# Tuning a minibinder against a Streptoalloteichus DUF1203 protein

The target is a DUF1203 domain-containing protein from Streptoalloteichus, possibly just one domain of it. The binder is a 64-residue miniprotein.

Target sequence: MSDYRVVALSPEVVEEVRRTHRAPDYGHPAWLEEKHPAGAPCRTCLRRFEADEPRLLFTYDAFRGRATPPLPGPIYVHAVECERYAPDEPLPPYFVDKPMTFQAYGDGRRLVSERQVDNNAAETIADMFARPEVSYVHARSADAGCYLFTVERPAREA

Starting binder: MIRILLVVSEKTGDPFAVHPDVKLTIPMNIRKSDKVRVFLLEDGKPEKRIMTLKELLELIEELR

The target's site combines strand residues, including W31, E33, L57, F58, P74 and Y76, with loops carrying P29, L71 and A144. Binder strands and loops both contact it.

All structures are computed, and each reported change in binding is a prediction about the interface, not a measurement. Every step modifies the current lead, the best design so far, beginning with the starting binder.

## Step 1: L6K+D14I

Q: What does L6K+D14I do?

A: The modelled interface deteriorates sharply. Binder L6 rests against target W31, L57, F58 and P74, and binder D14 against target A144, but the variant has no reliable placement. Burying lysine's charge in that hydrophobic patch is a plausible cause.

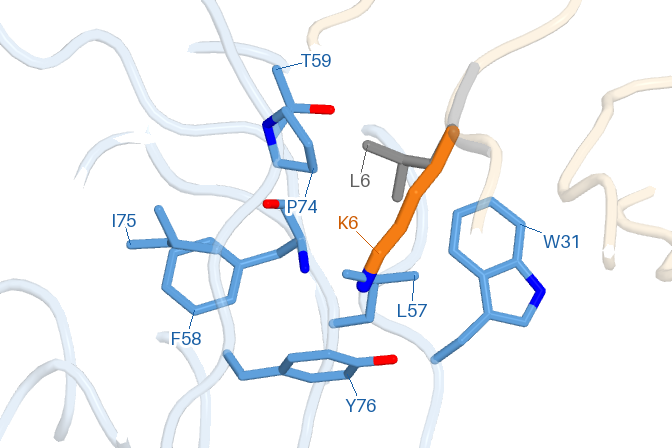
L6K overlaid on the earlier pose, with the old side chain gray, the new orange, and target residues including W31, L57 and F58 blue. Dashes in these pictures mark polar contacts in a single prediction; a bond that most other predictions lack is treated as absent in the text.

## Step 2: L5H+L6T

Q: How does L5H+L6T fare?

A: It is expected to reduce affinity. These neighboring leucines on the binder's first strand both contact target W31, and L5 also meets target H28. Polar replacements probably cover these rings less well, though their position is uncertain.

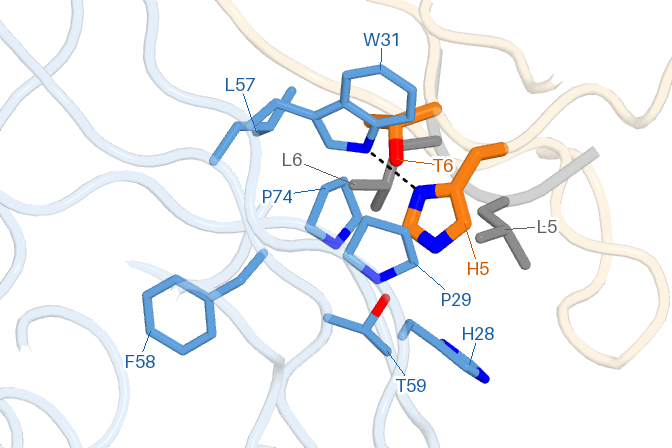
L5H+L6T near target H28, W31 and L57.

## Step 3: L6K+P15K

Q: What follows from L6K+P15K?

A: The pair is predicted to destabilize the complex greatly. Binder loop residue P15 nestles against target L57, P74, Y76 and C146. No dependable pose emerges, perhaps because both changes put charge on largely nonpolar surface.

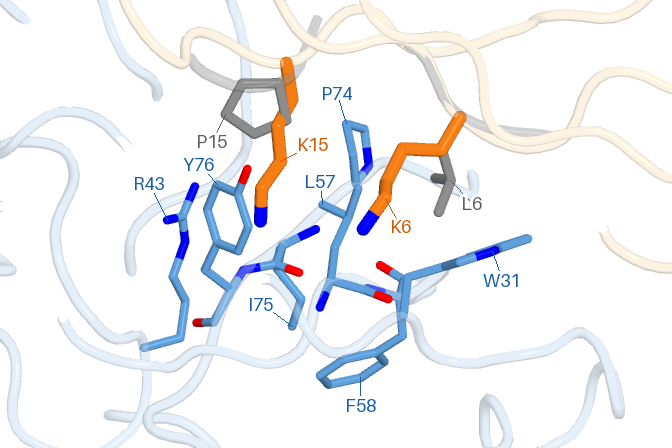
L6K+P15K on the earlier pose, beside target W31, P74 and Y76.

## Step 4: L5Q+L6E

Q: What happens with L5Q+L6E?

A: The modelled interaction gets much weaker. The leucines' packing around target W31 gives way to an uncertain arrangement. Negative charge at binder position 6 seems no more welcome than positive, although L5Q may share the blame.

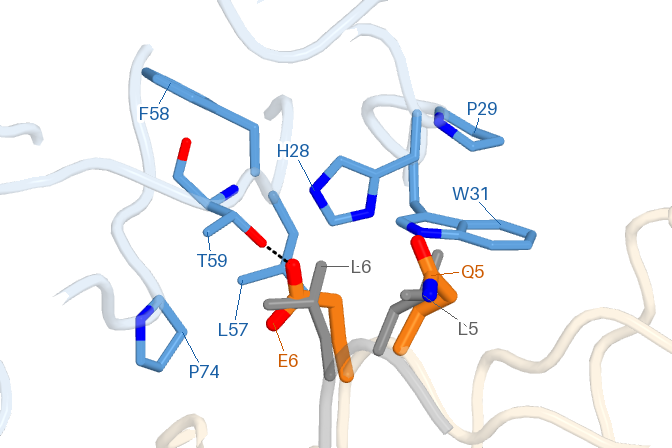
L5Q+L6E with target H28, W31 and F58.

## Step 5: L5E+G13S+L41F

Q: What is the effect of L5E+G13S+L41F?

A: It is expected to reduce affinity substantially. In the current lead, the binder's G13 backbone hydrogen-bonds to target Y76, and binder L41 touches target P29. The new contacts are unresolved, but glutamate beside target W31 is one suspect.

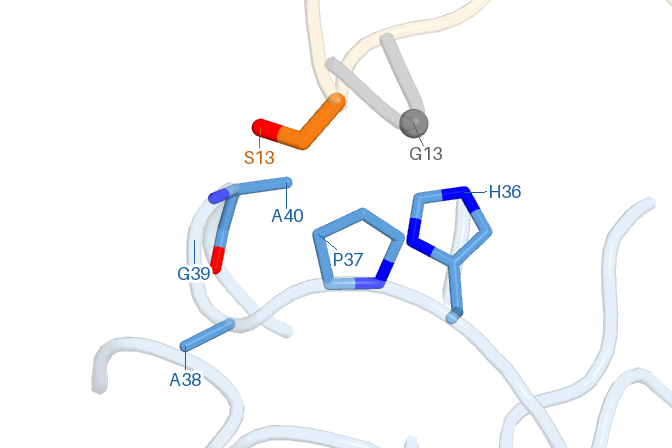
G13S near target H36, P37 and A40.

## Step 6: A17T+V18I+L40K

Q: How does A17T+V18I+L40K compare?

A: The modelled interface deteriorates severely, leaving no trustworthy pose. Binder A17 and L40 only graze target P74 and W31 respectively, and binder V18 has no stable partner, so the contacts do not explain this result.

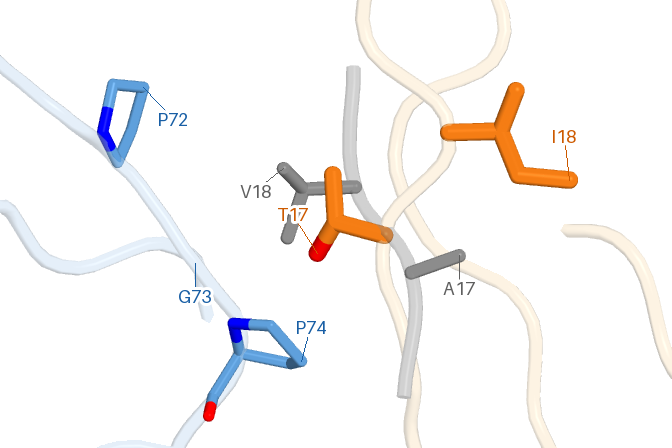
A17T+V18I beside target P72, G73 and P74.

## Step 7: E10D+D14E+E47Q

Q: What comes of E10D+D14E+E47Q?

A: The modelled interaction gets weaker. Binder D14 leans on target A144, while binder E10 and E47 merely brush target P37 and W31. With no reliable placement for these conservative changes, the cause remains open.

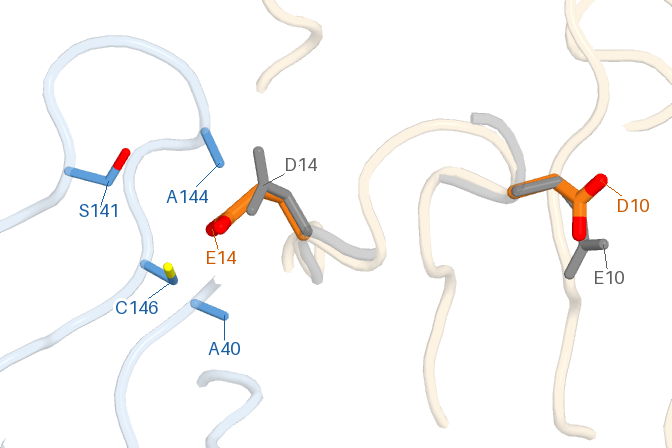
E10D+D14E on the earlier pose, with target A40, S141 and A144.

## Step 8: R3K+E10Y+P46V

Q: Where does R3K+E10Y+P46V take the design?

A: It is predicted to destabilize the complex markedly. Binder R3 and E10 hardly reach the target, but P46, on the binder's third strand, sits against target P29. Losing proline's shape and rigidity may matter, though the variant's pose is unclear.

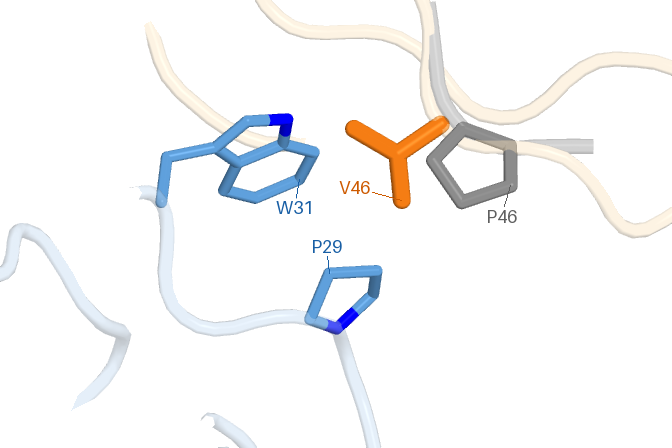
P46V on the earlier pose, near target P29 and W31.

## Step 9: K48F

Q: What does K48F do alone?

A: The modelled interaction gets far weaker. Binder K48, on the third strand, lies against target W31 and forms a salt bridge with target E33. Phenylalanine cannot pair with that charge, which likely explains why the variant finds no convincing fit.

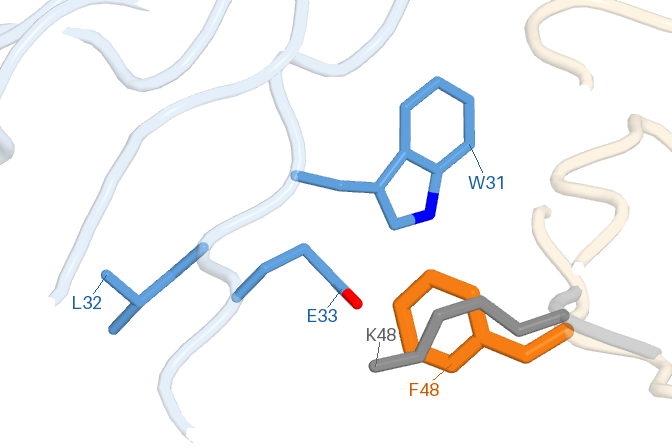
K48F on the earlier pose, beside target W31 and E33.

## Step 10: L6W+P15S+K23D

Q: How does L6W+P15S+K23D turn out?

A: A large reduction in affinity is expected. Binder L6 and P15 share target L57 and P74, whereas binder K23 makes no lasting contact. The new geometry is uncertain, but tryptophan may crowd the patch while serine leaves part uncovered.

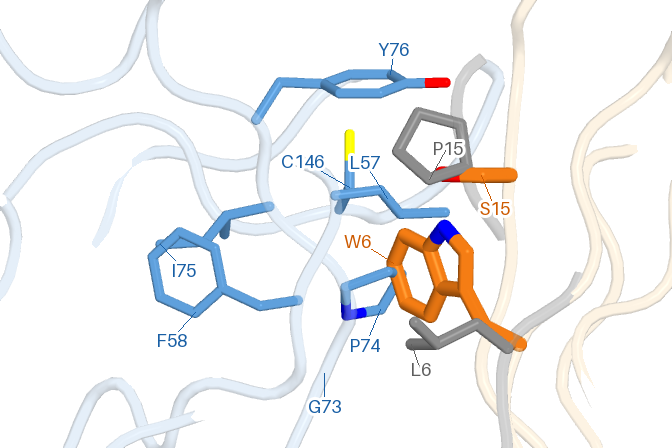
L6W+P15S on the earlier pose, with target L57, P74 and Y76.

## Step 11: L6I+V22G+K45V

Q: What results from L6I+V22G+K45V?

A: The modelled interface improves, and this becomes the current lead. Binder I6 keeps leucine's contacts with target W31, L57, F58 and P74. V22G gives up packing against target L71 and P72, and binder position 45 still has no steady contact. Isoleucine's branching may suit the patch, but the contacts do not reveal which change helps.

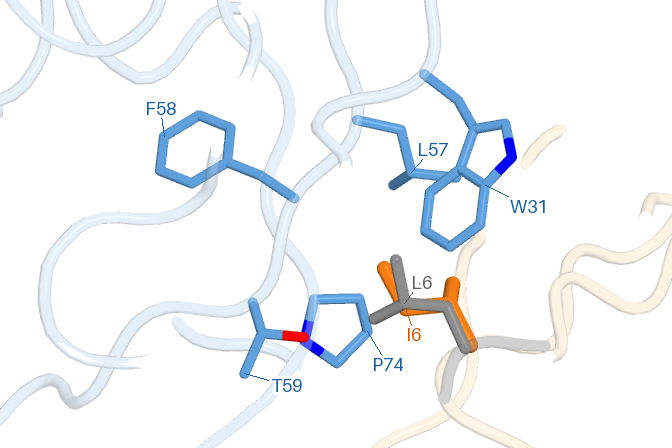
L6I among target W31, L57, F58 and P74.

## Step 12: L5S+L40W

Q: What happens with L5S+L40W?

A: The pair is predicted to destabilize the complex severely, and its placement is unreliable. Serine probably cannot replace binder L5's packing against target H28 and W31. Added bulk at binder L40, which only skims target W31, may also contribute.

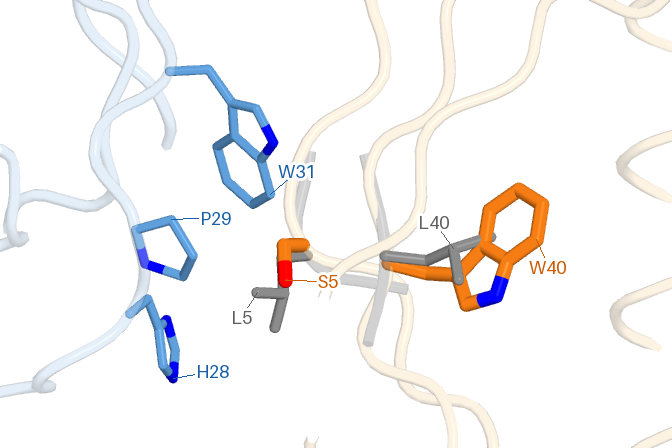
L5S+L40W on the earlier pose, near target H28, P29 and W31.

## Step 13: E10I+D14F

Q: How does E10I+D14F fare?

A: The modelled interface deteriorates. Binder position 14 goes from brushing target A40 and A144 to packing against G39 and A40, while position 10 loses its faint contact with target P37. Binder K48 gains packing against target W31, but binder R37 loses a hydrogen bond to the target's K35 backbone. The added packing apparently fails to offset the costs.

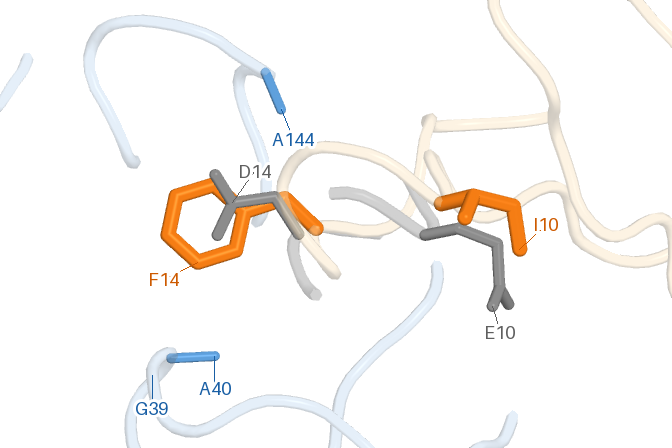
E10I+D14F with target G39, A40 and A144.

## Step 14: D14N+F16H+F39M

Q: What does D14N+F16H+F39M bring?

A: It is expected to reduce affinity greatly. Binder D14 and F16 make only glancing contacts, but F39, on its second strand, lies against target W31, E33 and L57. Losing that ring is a likely cause, though no clear pose confirms it.

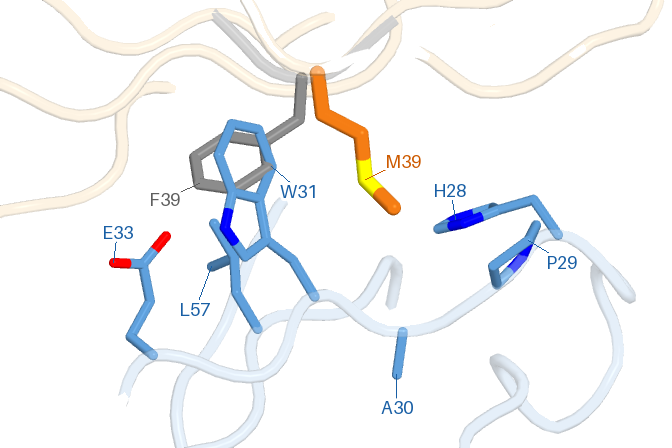
F39M beside target W31, E33 and L57.

## Step 15: L5N+A17F+F39R

Q: What follows from L5N+A17F+F39R?

A: The modelled interaction gets much weaker, with no settled pose. Binder L5 and F39 both cover target W31, so making both polar probably hurts. Binder A17 only grazes target P74, A144 and G145, and phenylalanine's effect there cannot be separated.

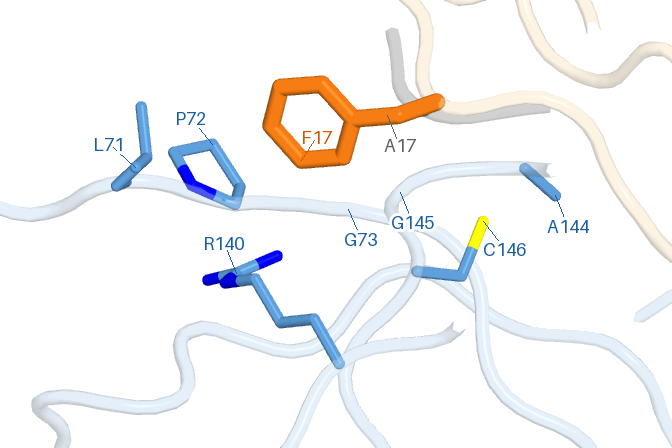
A17F near target P72, R140 and A144.

## Step 16: G13S+D14E+V18L

Q: How does G13S+D14E+V18L compare?

A: It is predicted to stabilize the complex, and all three changes carry forward. Where binder D14 made faint contacts, E14 forms a salt bridge with target K98, hydrogen-bonds to S141 and packs against A144, probably thanks to its longer reach.

Binder S13 loses the backbone bond to target Y76, and binder L18, like valine before it, only brushes the target. Elsewhere, binder V8, P20 and T25 gain packing against target L57, L71 and A144 respectively. G13S and D14E each appeared in losing combinations, so context seems to matter.

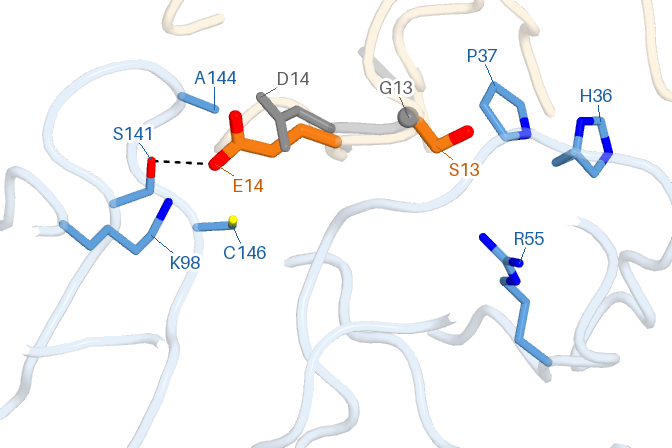
G13S+D14E with target H36, K98, S141 and A144.

## Step 17: A17Q

Q: What does A17Q do alone?

A: The modelled interaction gets stronger, giving a new current lead. Binder Q17 retains alanine's backbone hydrogen bond with target A144 and its packing against G145. It adds hydrogen bonds to target R140 and the P72 backbone, which plausibly explain the gain, since an amide can both accept and donate. Binder S13 also recovers the backbone bond to target Y76.

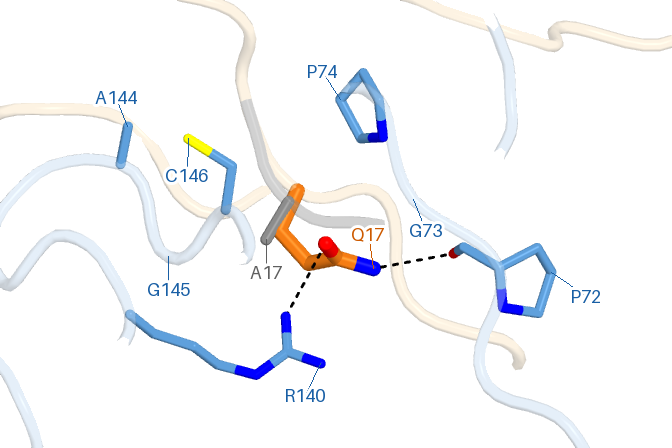
A17Q among target P72, R140, A144 and G145.

## Step 18: H19Y+T25V

Q: What comes of H19Y+T25V?

A: The pair is expected to enhance affinity, and both loop changes are kept. Binder H19 had no consistent partner, whereas Y19 lies against target L71. Binder V25 preserves threonine's contact with target A144, swapping a hydroxyl for a methyl. Either could improve the match to these nonpolar residues.

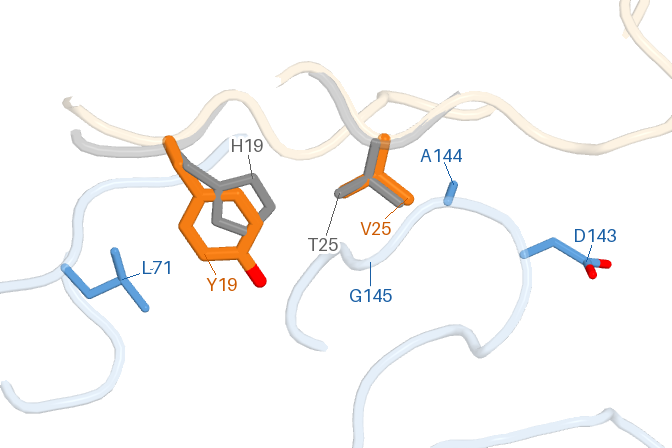
H19Y+T25V near target L71 and A144.

## Step 19: P15S+L18Y+K48F

Q: What is the effect of P15S+L18Y+K48F?

A: The modelled interface deteriorates sharply, so the current lead stands. Binder P15 contacts target P74, Y76 and C146, binder L18 grazes target P72, and binder K48 pairs with target E33. The variant cannot be placed reliably, and step 9 suggests that K48F alone could account for the loss.

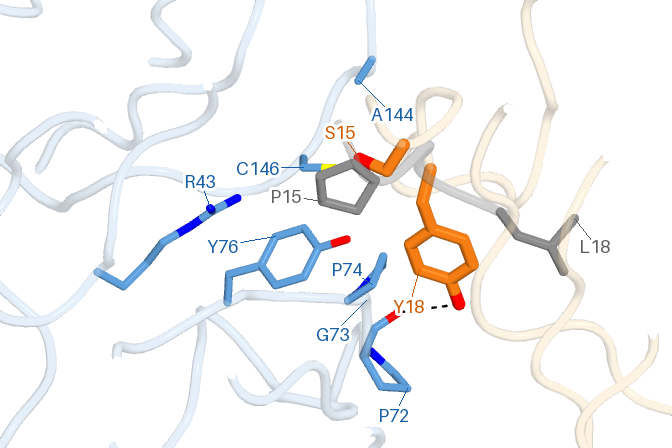
P15S+L18Y beside target P72, P74 and Y76.

## The resulting design

The best design comes from step 18 and carries L6I+G13S+D14E+A17Q+V18L+H19Y+V22G+T25V+K45V. Its modelled interface is confidently placed and greatly improved over the start.

Final binder: MIRILIVVSEKTSEPFQLYPDGKLVIPMNIRKSDKVRVFLLEDGVPEKRIMTLKELLELIEELR

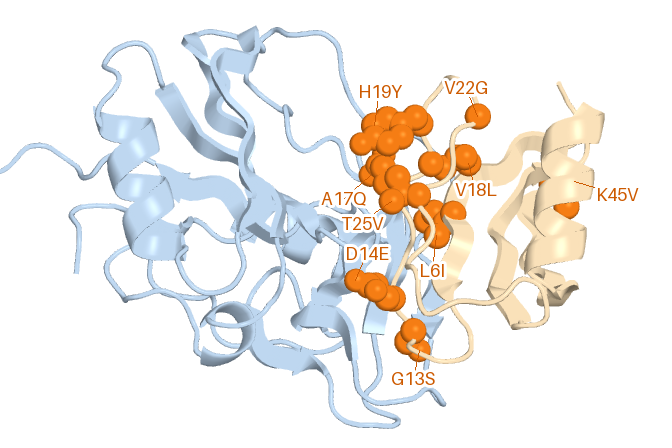
The final complex, with the target pale blue, the binder pale orange and side chains that differ from the start as orange spheres.

## What this target wants

The predictions favor hydrophobic cover around target W31, L57 and P74, supplied by binder L5, I6, V8, P15 and F39. Beside it, they favor positive side chains at binder positions 37 and 48, paired with target E33.

In the binder's loops, they favor polar side chains with reach: glutamate at 14 for target K98 and S141, and glutamine at 17 for target R140 and the P72 backbone. Binder Y19 and V25 provide packing against target L71 and A144.

The predictions argue against polar or charged residues at binder positions 5 and 6, tryptophan at 6, and replacing P15, F39 or K48. Only A17Q and K48F are tested alone, so the other preferences are inferred from contacts and combined changes.